# Tuning a nanobody against a Holliday junction resolvase

The target is a Holliday junction resolvase, an enzyme that cuts four-way DNA junctions.

Target sequence: MANPNKRKGTSWETDVRNYLRGKGCDVEALRQLGSLDEGDMVVRSVDGVRFVIEAKNTKRLEIPRYLNEATTECALYASNRGLENSDVFPIAVVKARGKGVEEGWVVFRLEDFAELLNRK

Starting nanobody: QVQLQESGGGLVQAGGSLRLSCAASGTTDSIDDMGWYRQAPGKERELVAGIYDDGGTKYADSVKSRFTISRDNAKNTVYLQMNSLKPEDTAVYYCAALDLTLRWAFYWGQGTQVTVSS

Backbone model:
């Protein structure tokens, strides 16, 4: 039996990466041999801010869990590279069921969004 | 500021057990995730087990069913019960915590050595 959930994370992650690259965004896929869970990809803004993305396409919409995972992964990503809290932001990118990749949701914690808005 | 202090490491024979503890101190009101990582000589630090504020857990495949993470939120302490230890488990074990007070901050302990002899 084909189970659509078996390919969800990989397929959605690939769709997000390809879409963003097709829009001209600077996207790096994150793969860690042997262990570290630093998120699915990093997108860099033109002024050097990094967004650590957790791509989510699951049966249940569990926003708090997604953002907690994204935050932990972002923190680990930053720690491994000596990056400052103010230069790296966690986001979840969540598939909108029945919609194209362009209608996916970018979800921030409000505190992270406020920090981004106040950044110079 | 959060400080993490590990204890419970040591030398143990293969097949034996150890229980690691990690106590958080300082401004601990907003600690969310806690977890254990390990680093063997010449290897990258790797996740062993994590526990969320709501009690959810995750484990590395190499330690599933042998290790159990738990936490006591009243004491701001996380534990790692390590059973059926193998020489491959030899590493420095680090406690880690995600603190949400400053949007996010990630803290590491100093590490505790676990050595499993054959």
């Amino acid at each position: 039996m084909a189970n659509p959930n078996k390919r969800k994370g990989t397929s959605w992650e690939t769709d997000v990466r390809n879409y963003l690259r097709g829009k001209g965004c600077d996207v790096e896929a994150l793969r860690q041999l042997g262990s570290l869970d630093e998120g699915d990809m990093v997108v860099r803004s033109v002024d050097g801010v990094r967004f650590v993305i957790e791509a989510k396409n699951t049966k249940r919409l569990e926003i708090p869990r997604y953002l907690n995972e994204a935050t932990t992964e972002c923190a680990l990503y930053a720690s491994n590279r000596g990056l400052e809290n103010s230069d790296v932001f966690p986001i979840a990118v969540v598939k909108a069921r029945g919609k194209g990749v362009e209608e996916g949701w970018v979800v921030f914690r409000l505190e992270d969004f406020a920090e981004l808005l106040n950044r110079k | 500021q959060v400080q993490l202090q590990e204890s419970g490491g040591g030398l143990v024979q293969a097949g034996g057990s150890l229980r690691l503890s990690c106590a958080a101190s300082g401004t601990t009101d907003s600690i969310d995730d806690m977890g254990w990582y390990r680093q063997a000589p010449g290897k990258e630090r790797e996740l062993v087990a994590g526990i969320y504020d709501d009690g959810g857990t995750k484990y590395a495949d190499s330690v599933k069913s042998r290790f159990t993470i738990s936490r006591d939120n009243a004491k701001n302490t996380v534990y790692l019960q390590m059973n059926s230890l193998k020489p491959e488990d030899t590493a420095v074990y680090y406690c880690a915590a995600l603190d949400l007070t400053l949007r996010w901050a990630f803290y590491w302990g100093q590490g505790t050595q676990v050595t499993v002899s054959s």

With each chain numbered sequentially, the nanobody's CDR3 loop lies against the target helix carrying Thr71, Ala75 and Leu76, and extends Arg103 toward the target's Asp112. In CDR2, Asp54 and Lys58 form salt bridges with the target's Arg65 and Asp37.

All structures and binding effects here come from computation, not experiment. Each candidate adds nanobody mutations to the parent, the best design so far.

## 1. Position 33

What happens on changing aspartate 33 to serine, where the aspartate hydrogen-bonds to the target's Thr72?

The mutation is predicted to boost binding and enters the parent. Serine keeps the bond, and the nanobody's Asp53 gains one to the target's Asn68. Shedding a negative charge may also help, since this helix carries Glu69 and Glu73.

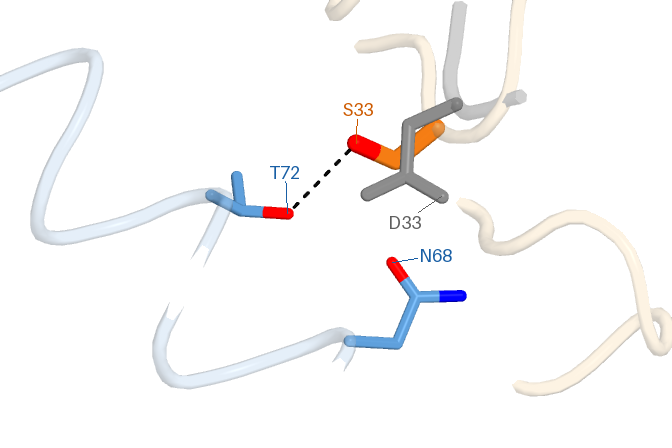
Aspartate 33 to serine beside Asn68 and Thr72, with the old side chain gray, the new one orange and target residues blue. Each close-up shows one of several predicted models, with close polar atoms joined by dashes; the discussion ignores those that don't recur across predictions.

## 2. Position 103

Arg103 forms a salt bridge with the target's Asp112, hydrogen-bonds to Asn85 and Val88, and rests against Phe89. What follows from changing arginine 103 to asparagine?

Predicted affinity is lower, so the parent stays. Asparagine only grazes Asn85, apparently lacking the reach and charge to sustain the network.

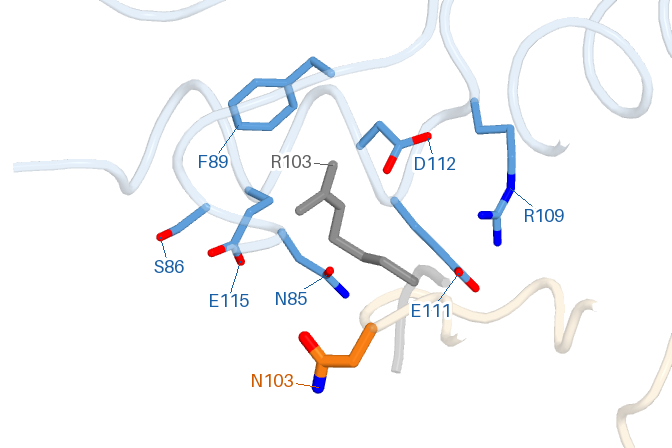
Arginine 103 to asparagine, with target residues including Asn85, Phe89 and Asp112.

## 3. Position 56

Gly56 only brushes the target's Arg65. What does changing glycine 56 to tryptophan do?

Predicted binding hardly moves, and the mutation is dropped. The ring settles against Arg65 and Glu69, but the nanobody's Asp32 loses a hydrogen bond to the target's Asn68, perhaps offsetting the gain.

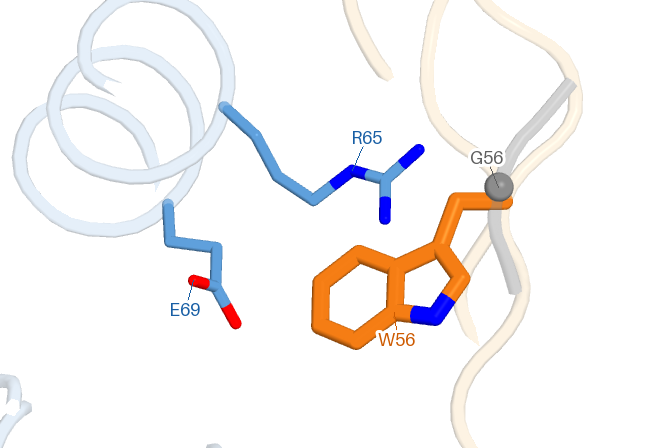
Glycine 56 to tryptophan beside the target's Arg65 and Glu69.

## 4. Positions 33 and 106

Ser33 bonds to the target's Thr72, while Phe106 covers Ala75, Leu76 and Ser79. How does a candidate with serine 33 to phenylalanine and phenylalanine 106 to leucine fare?

The pair is predicted to strengthen binding, and both carry forward. Phe33 leans on Thr72, and Leu106 keeps Ala75 and Leu76. Leucine may fit that nonpolar patch better, though either mutation could be responsible.

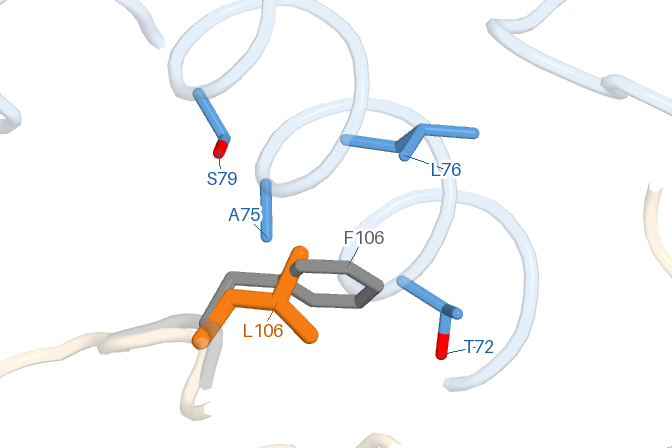
Phenylalanine 106 to leucine, with the target's Thr72, Ala75, Leu76 and Ser79.

## 5. Positions 33, 101 and 106

Phe33 meets the target's Thr72, Thr101 grazes Glu111, and Leu106 covers Ala75 and Leu76. What comes of phenylalanine 33 to glycine, threonine 101 to isoleucine and leucine 106 to threonine?

Predicted affinity is far lower, and the parent stands. No reliable bound arrangement emerges, so contacts cannot explain the result, although stripping nonpolar surface from two helix-facing positions is a plausible cause.

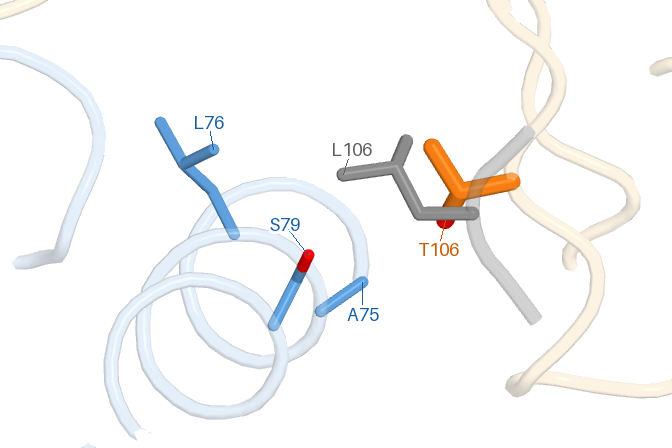
Leucine 106 to threonine, with the target's Ala75, Leu76 and Ser79.

## 6. Positions 54 and 100

Asp54 pairs with the target's Arg65, while Leu100 skims Thr71, Arg109 and Glu111. What about aspartate 54 to valine with leucine 100 to isoleucine?

Together they are predicted to diminish binding sharply, and neither is kept. Val54 merely brushes Asn68, and Ile100 brushes Arg109. The lost salt bridge is the likelier culprit.

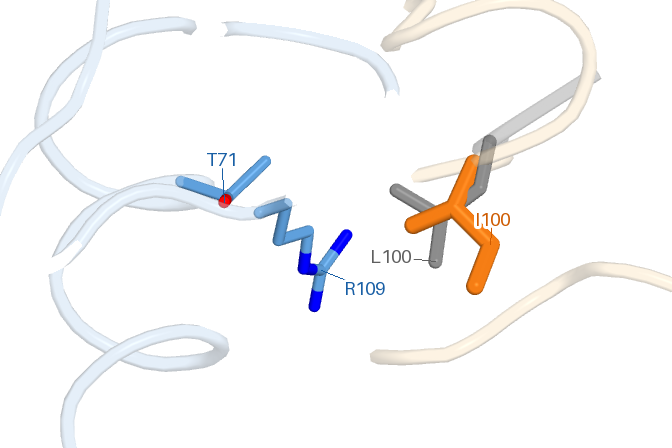
Leucine 100 to isoleucine near the target's Thr71 and Arg109.

## 7. Positions 98 and 100

Leu98 rests on the target's Thr71 and Thr72, and Leu100 makes only glancing contacts. What do leucine 98 to valine and leucine 100 to isoleucine do together?

Predicted affinity is about the same, leaving the parent in place. Val98 meets Thr72 and Ala75, and Ile100's backbone bonds to Arg109. Isoleucine seems tolerable, which points further toward position 54 in the previous candidate.

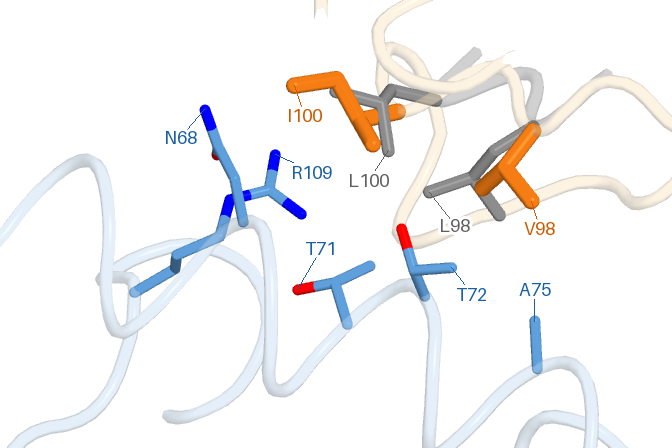
Leucine 98 to valine and leucine 100 to isoleucine, with target residues including Thr72, Ala75 and Arg109.

## 8. Positions 52, 54 and 58

Tyr52 lies against the target's Asn68 and Glu69, while Asp54 and Lys58 pair with Arg65 and Asp37. How does CDR2 respond to tyrosine 52 to lysine, aspartate 54 to glutamate and lysine 58 to arginine?

This set is predicted to weaken binding greatly and is discarded. The nanobody repositions, both salt bridges vanish, Lys52 just grazes Thr72, and Arg58 rests on Leu36. Preserving the charges at 54 and 58 is apparently not enough here.

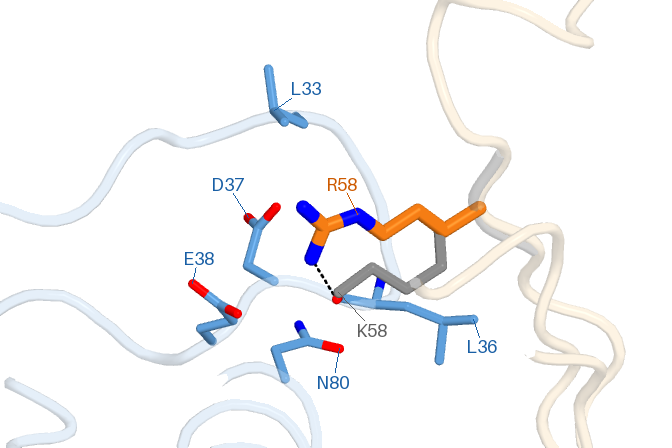
Lysine 58 to arginine near the target's Leu36 and Asp37, with the old binder laid onto the new pose.

## 9. Positions 52, 56 and 104

Tyr52 touches the target's Asn68 and Glu69, Gly56 brushes Arg65, and Trp104 nestles among Thr71, Cys74, Ala75, Ala78, Asn85 and Pro90. What results from tyrosine 52 to glutamine, glycine 56 to threonine and tryptophan 104 to phenylalanine?

Predicted affinity falls, so the parent remains. Gln52 scarcely reaches Asn68, Thr56 finds no lasting partner, and Phe104 loses Ala78. Reduced packing at either aromatic position could explain the drop.

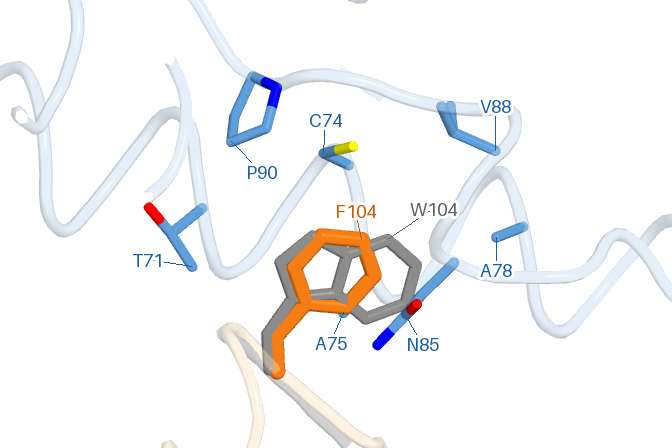
Tryptophan 104 to phenylalanine among target residues including Cys74, Ala78 and Pro90.

## 10. Positions 52, 58 and 106

Tyr52 contacts the target's Asn68 and Glu69, Lys58 pairs with Asp37, and Leu106 covers Ala75 and Leu76. What if we combine tyrosine 52 to histidine, lysine 58 to arginine and leucine 106 to aspartate?

Predicted binding is much weaker, and none is kept. The nanobody sits differently: His52 skims Thr72, Arg58 switches to Glu73, and Asp106 leaves the nonpolar patch. A charge probably suits that patch poorly, but the blame may be shared.

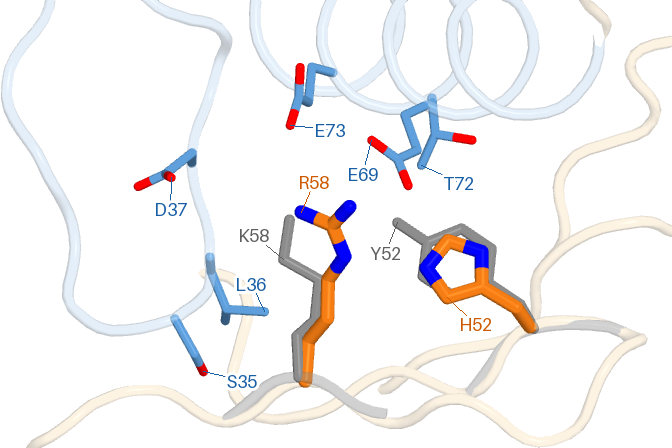
Lysine 58 to arginine and tyrosine 52 to histidine, with the target's Asp37, Glu69 and Glu73 and the old binder laid onto the new pose.

## 11. Positions 33 and 103

Phe33 leans on the target's Thr72, and Arg103 holds its network around Asp112. What is the effect of phenylalanine 33 to threonine with arginine 103 to histidine?

The pair is predicted to diminish binding and is set aside. Thr33 makes only faint contact. His103 keeps several backbone bonds but replaces the salt bridge with a hydrogen bond, so lost charge may matter.

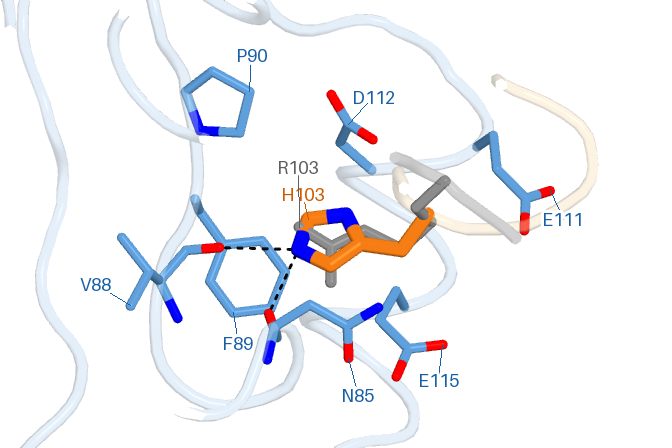
Arginine 103 to histidine, with target residues including Asn85, Val88 and Asp112.

## 12. Positions 32 and 104

Asp32 now only brushes the target's Asn68, and Trp104 occupies the site lined by Cys74, Ala75 and Pro90. How do aspartate 32 to isoleucine and tryptophan 104 to tyrosine fare?

Predicted affinity is higher, making this the new parent. Ile32 rests against Asn68. Tyr104 gives up Ala78 but adds a hydrogen bond to the target's Val88 backbone, presumably through the hydroxyl that phenylalanine lacks. Either mutation could supply the gain.

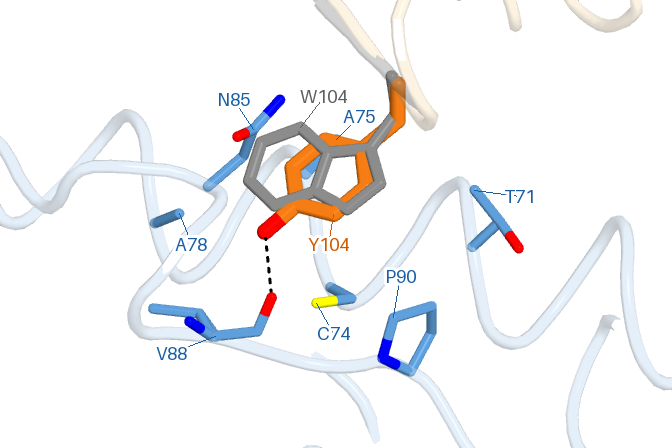
Tryptophan 104 to tyrosine, with target residues including Cys74, Val88 and Pro90.

## 13. Position 33

Phe33 still rests on the target's Thr72. What happens on returning phenylalanine 33 to serine?

Predicted binding is essentially unchanged, and phenylalanine stays. Serine restores the hydrogen bond, which seems to serve as well as ring contact. This suggests that Leu106 drove the gain in candidate 4, although the background has since changed.

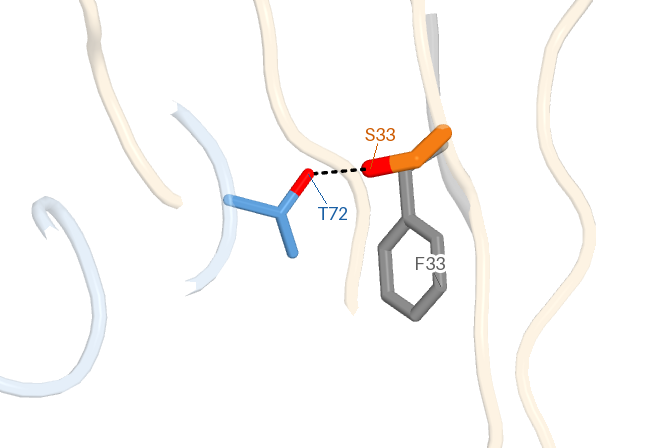
Phenylalanine 33 to serine beside the target's Thr72.

## 14. Positions 33 and 103

With Phe33 on the target's Thr72 and Arg103 paired with Asp112, what do phenylalanine 33 to glutamate and arginine 103 to glutamine bring?

They are predicted to weaken binding severely, so the parent holds. Glu33 bonds to Thr72 and Gln103 to Asp112, but the nanobody loses its salt bridges to Asp112 and Asp37. Added negative charge and lost positive charge probably both clash with this acidic surface.

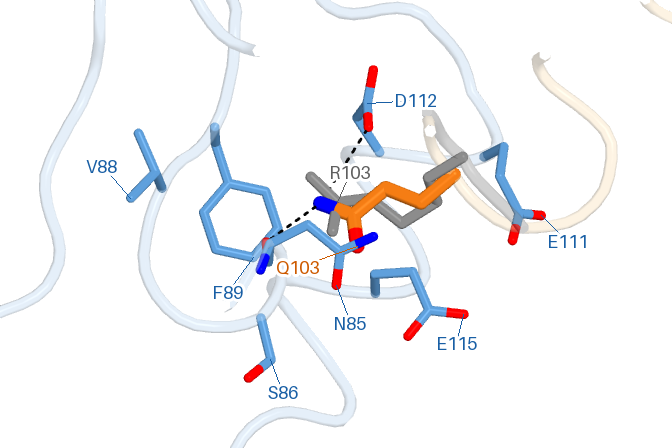
Arginine 103 to glutamine, with target residues including Asn85, Asp112 and Glu115.

## 15. Positions 30 and 56

Neither Ser30 nor Gly56 consistently touches the target in this parent. What comes of serine 30 to leucine and glycine 56 to serine?

Predicted affinity stays level, and neither carries forward. Leu30 remains out of contact and Ser56 only grazes the target's Arg65, suggesting that both positions are peripheral.

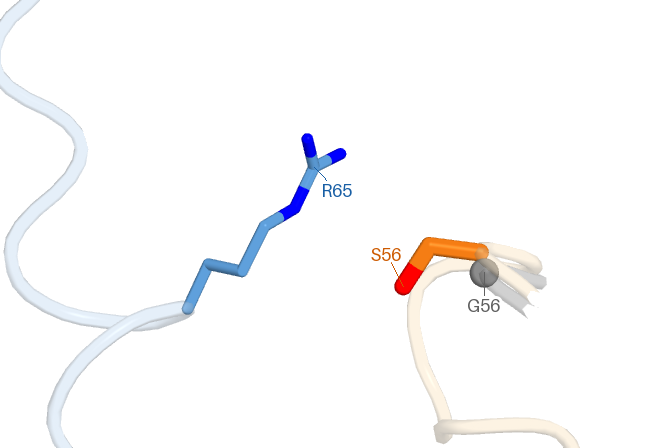
Glycine 56 to serine near the target's Arg65.

## 16. Position 52

Tyr52 lies across the target's Asn68 and Glu69. What does tyrosine 52 to lysine do alone?

It is predicted to diminish binding steeply and is rejected. Lysine only skims Arg65 and Glu69, while the nanobody's Asp53 and Asp54 lose their bonds to the target's Asn68 and Arg65. The tyrosine ring probably braces CDR2, consistent with the poorer predictions for candidates carrying glutamine or histidine here.

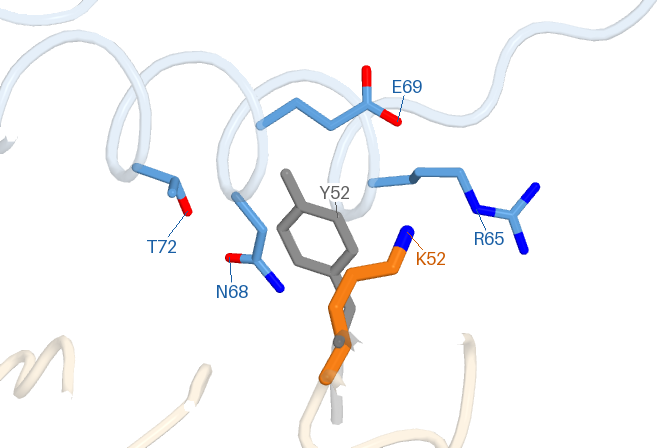
Tyrosine 52 to lysine, with the target's Arg65, Asn68, Glu69 and Thr72.

## 17. Positions 30, 98 and 105

Ser30 and Ala105 have no regular partners, while Leu98 meets the target's Thr71 and Thr72. What about serine 30 to leucine, leucine 98 to valine and alanine 105 to threonine?

The combination is predicted to boost binding, and all three are kept. Val98 contacts Thr72 and Ala75, and the nanobody's Ile32 now reaches the target's Thr71. Leu30 and Thr105 stay out of contact. Since Leu30 and Val98 each appeared in neutral candidates, the contacts do not settle the cause.

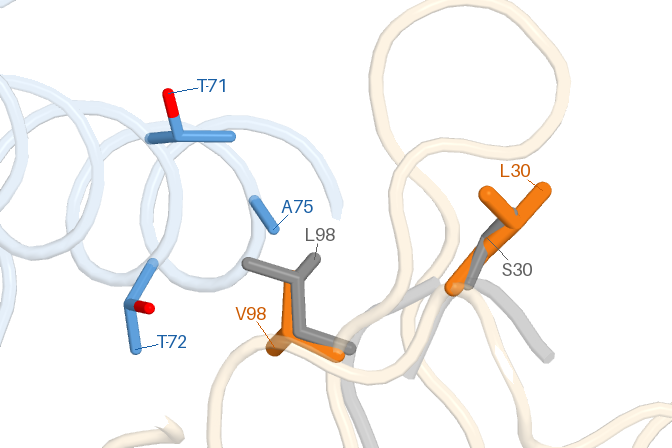
Leucine 98 to valine and serine 30 to leucine, with the target's Thr71, Thr72 and Ala75.

## What this target wants

Candidate 17 is the best overall, with a confidently modelled interface and predicted binding far stronger than at the start.

Final nanobody: QVQLQESGGGLVQAGGSLRLSCAASGTTDLIIFMGWYRQAPGKERELVAGIYDDGGTKYADSVKSRFTISRDNAKNTVYLQMNSLKPEDTAVYYCAAVDLTLRYTLYWGQGTQVTVSS

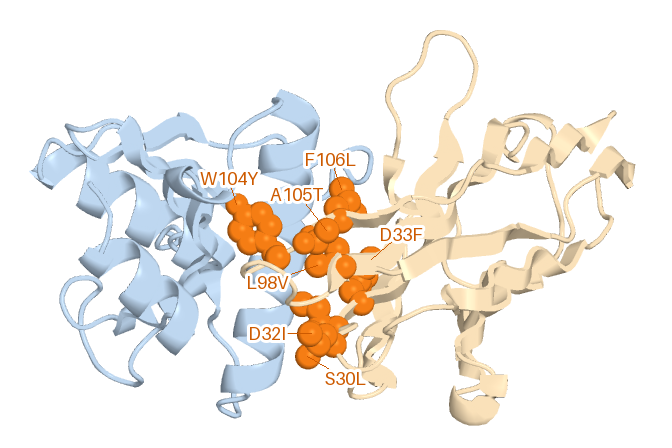
The final complex, with the target pale blue, the nanobody pale orange and side chains that differ from the start as orange spheres.

The predictions favor a long, positive arginine at nanobody position 103, reaching the target's Asp112. Beside it, they favor an aromatic at 104, with tyrosine offering both packing and a bond to the target's Val88 backbone. In CDR2, they favor Tyr52 against the target's Asn68 and Glu69, Asp54 opposite Arg65, and Lys58 near Asp37 and Glu73.

Along the target helix from Asn68 to Leu76, the best-predicted design places aliphatic side chains: Ile32, Val98 and Leu106. Position 33 accepts serine or phenylalanine, while 30 and 56 appear tolerant.

The predictions argue against shortening or neutralizing Arg103, replacing Tyr52 with lysine, or putting an acid at 33. With less certainty, because the mutations came in groups, they also disfavor polar residues at 106 and disturbing CDR2's salt bridges.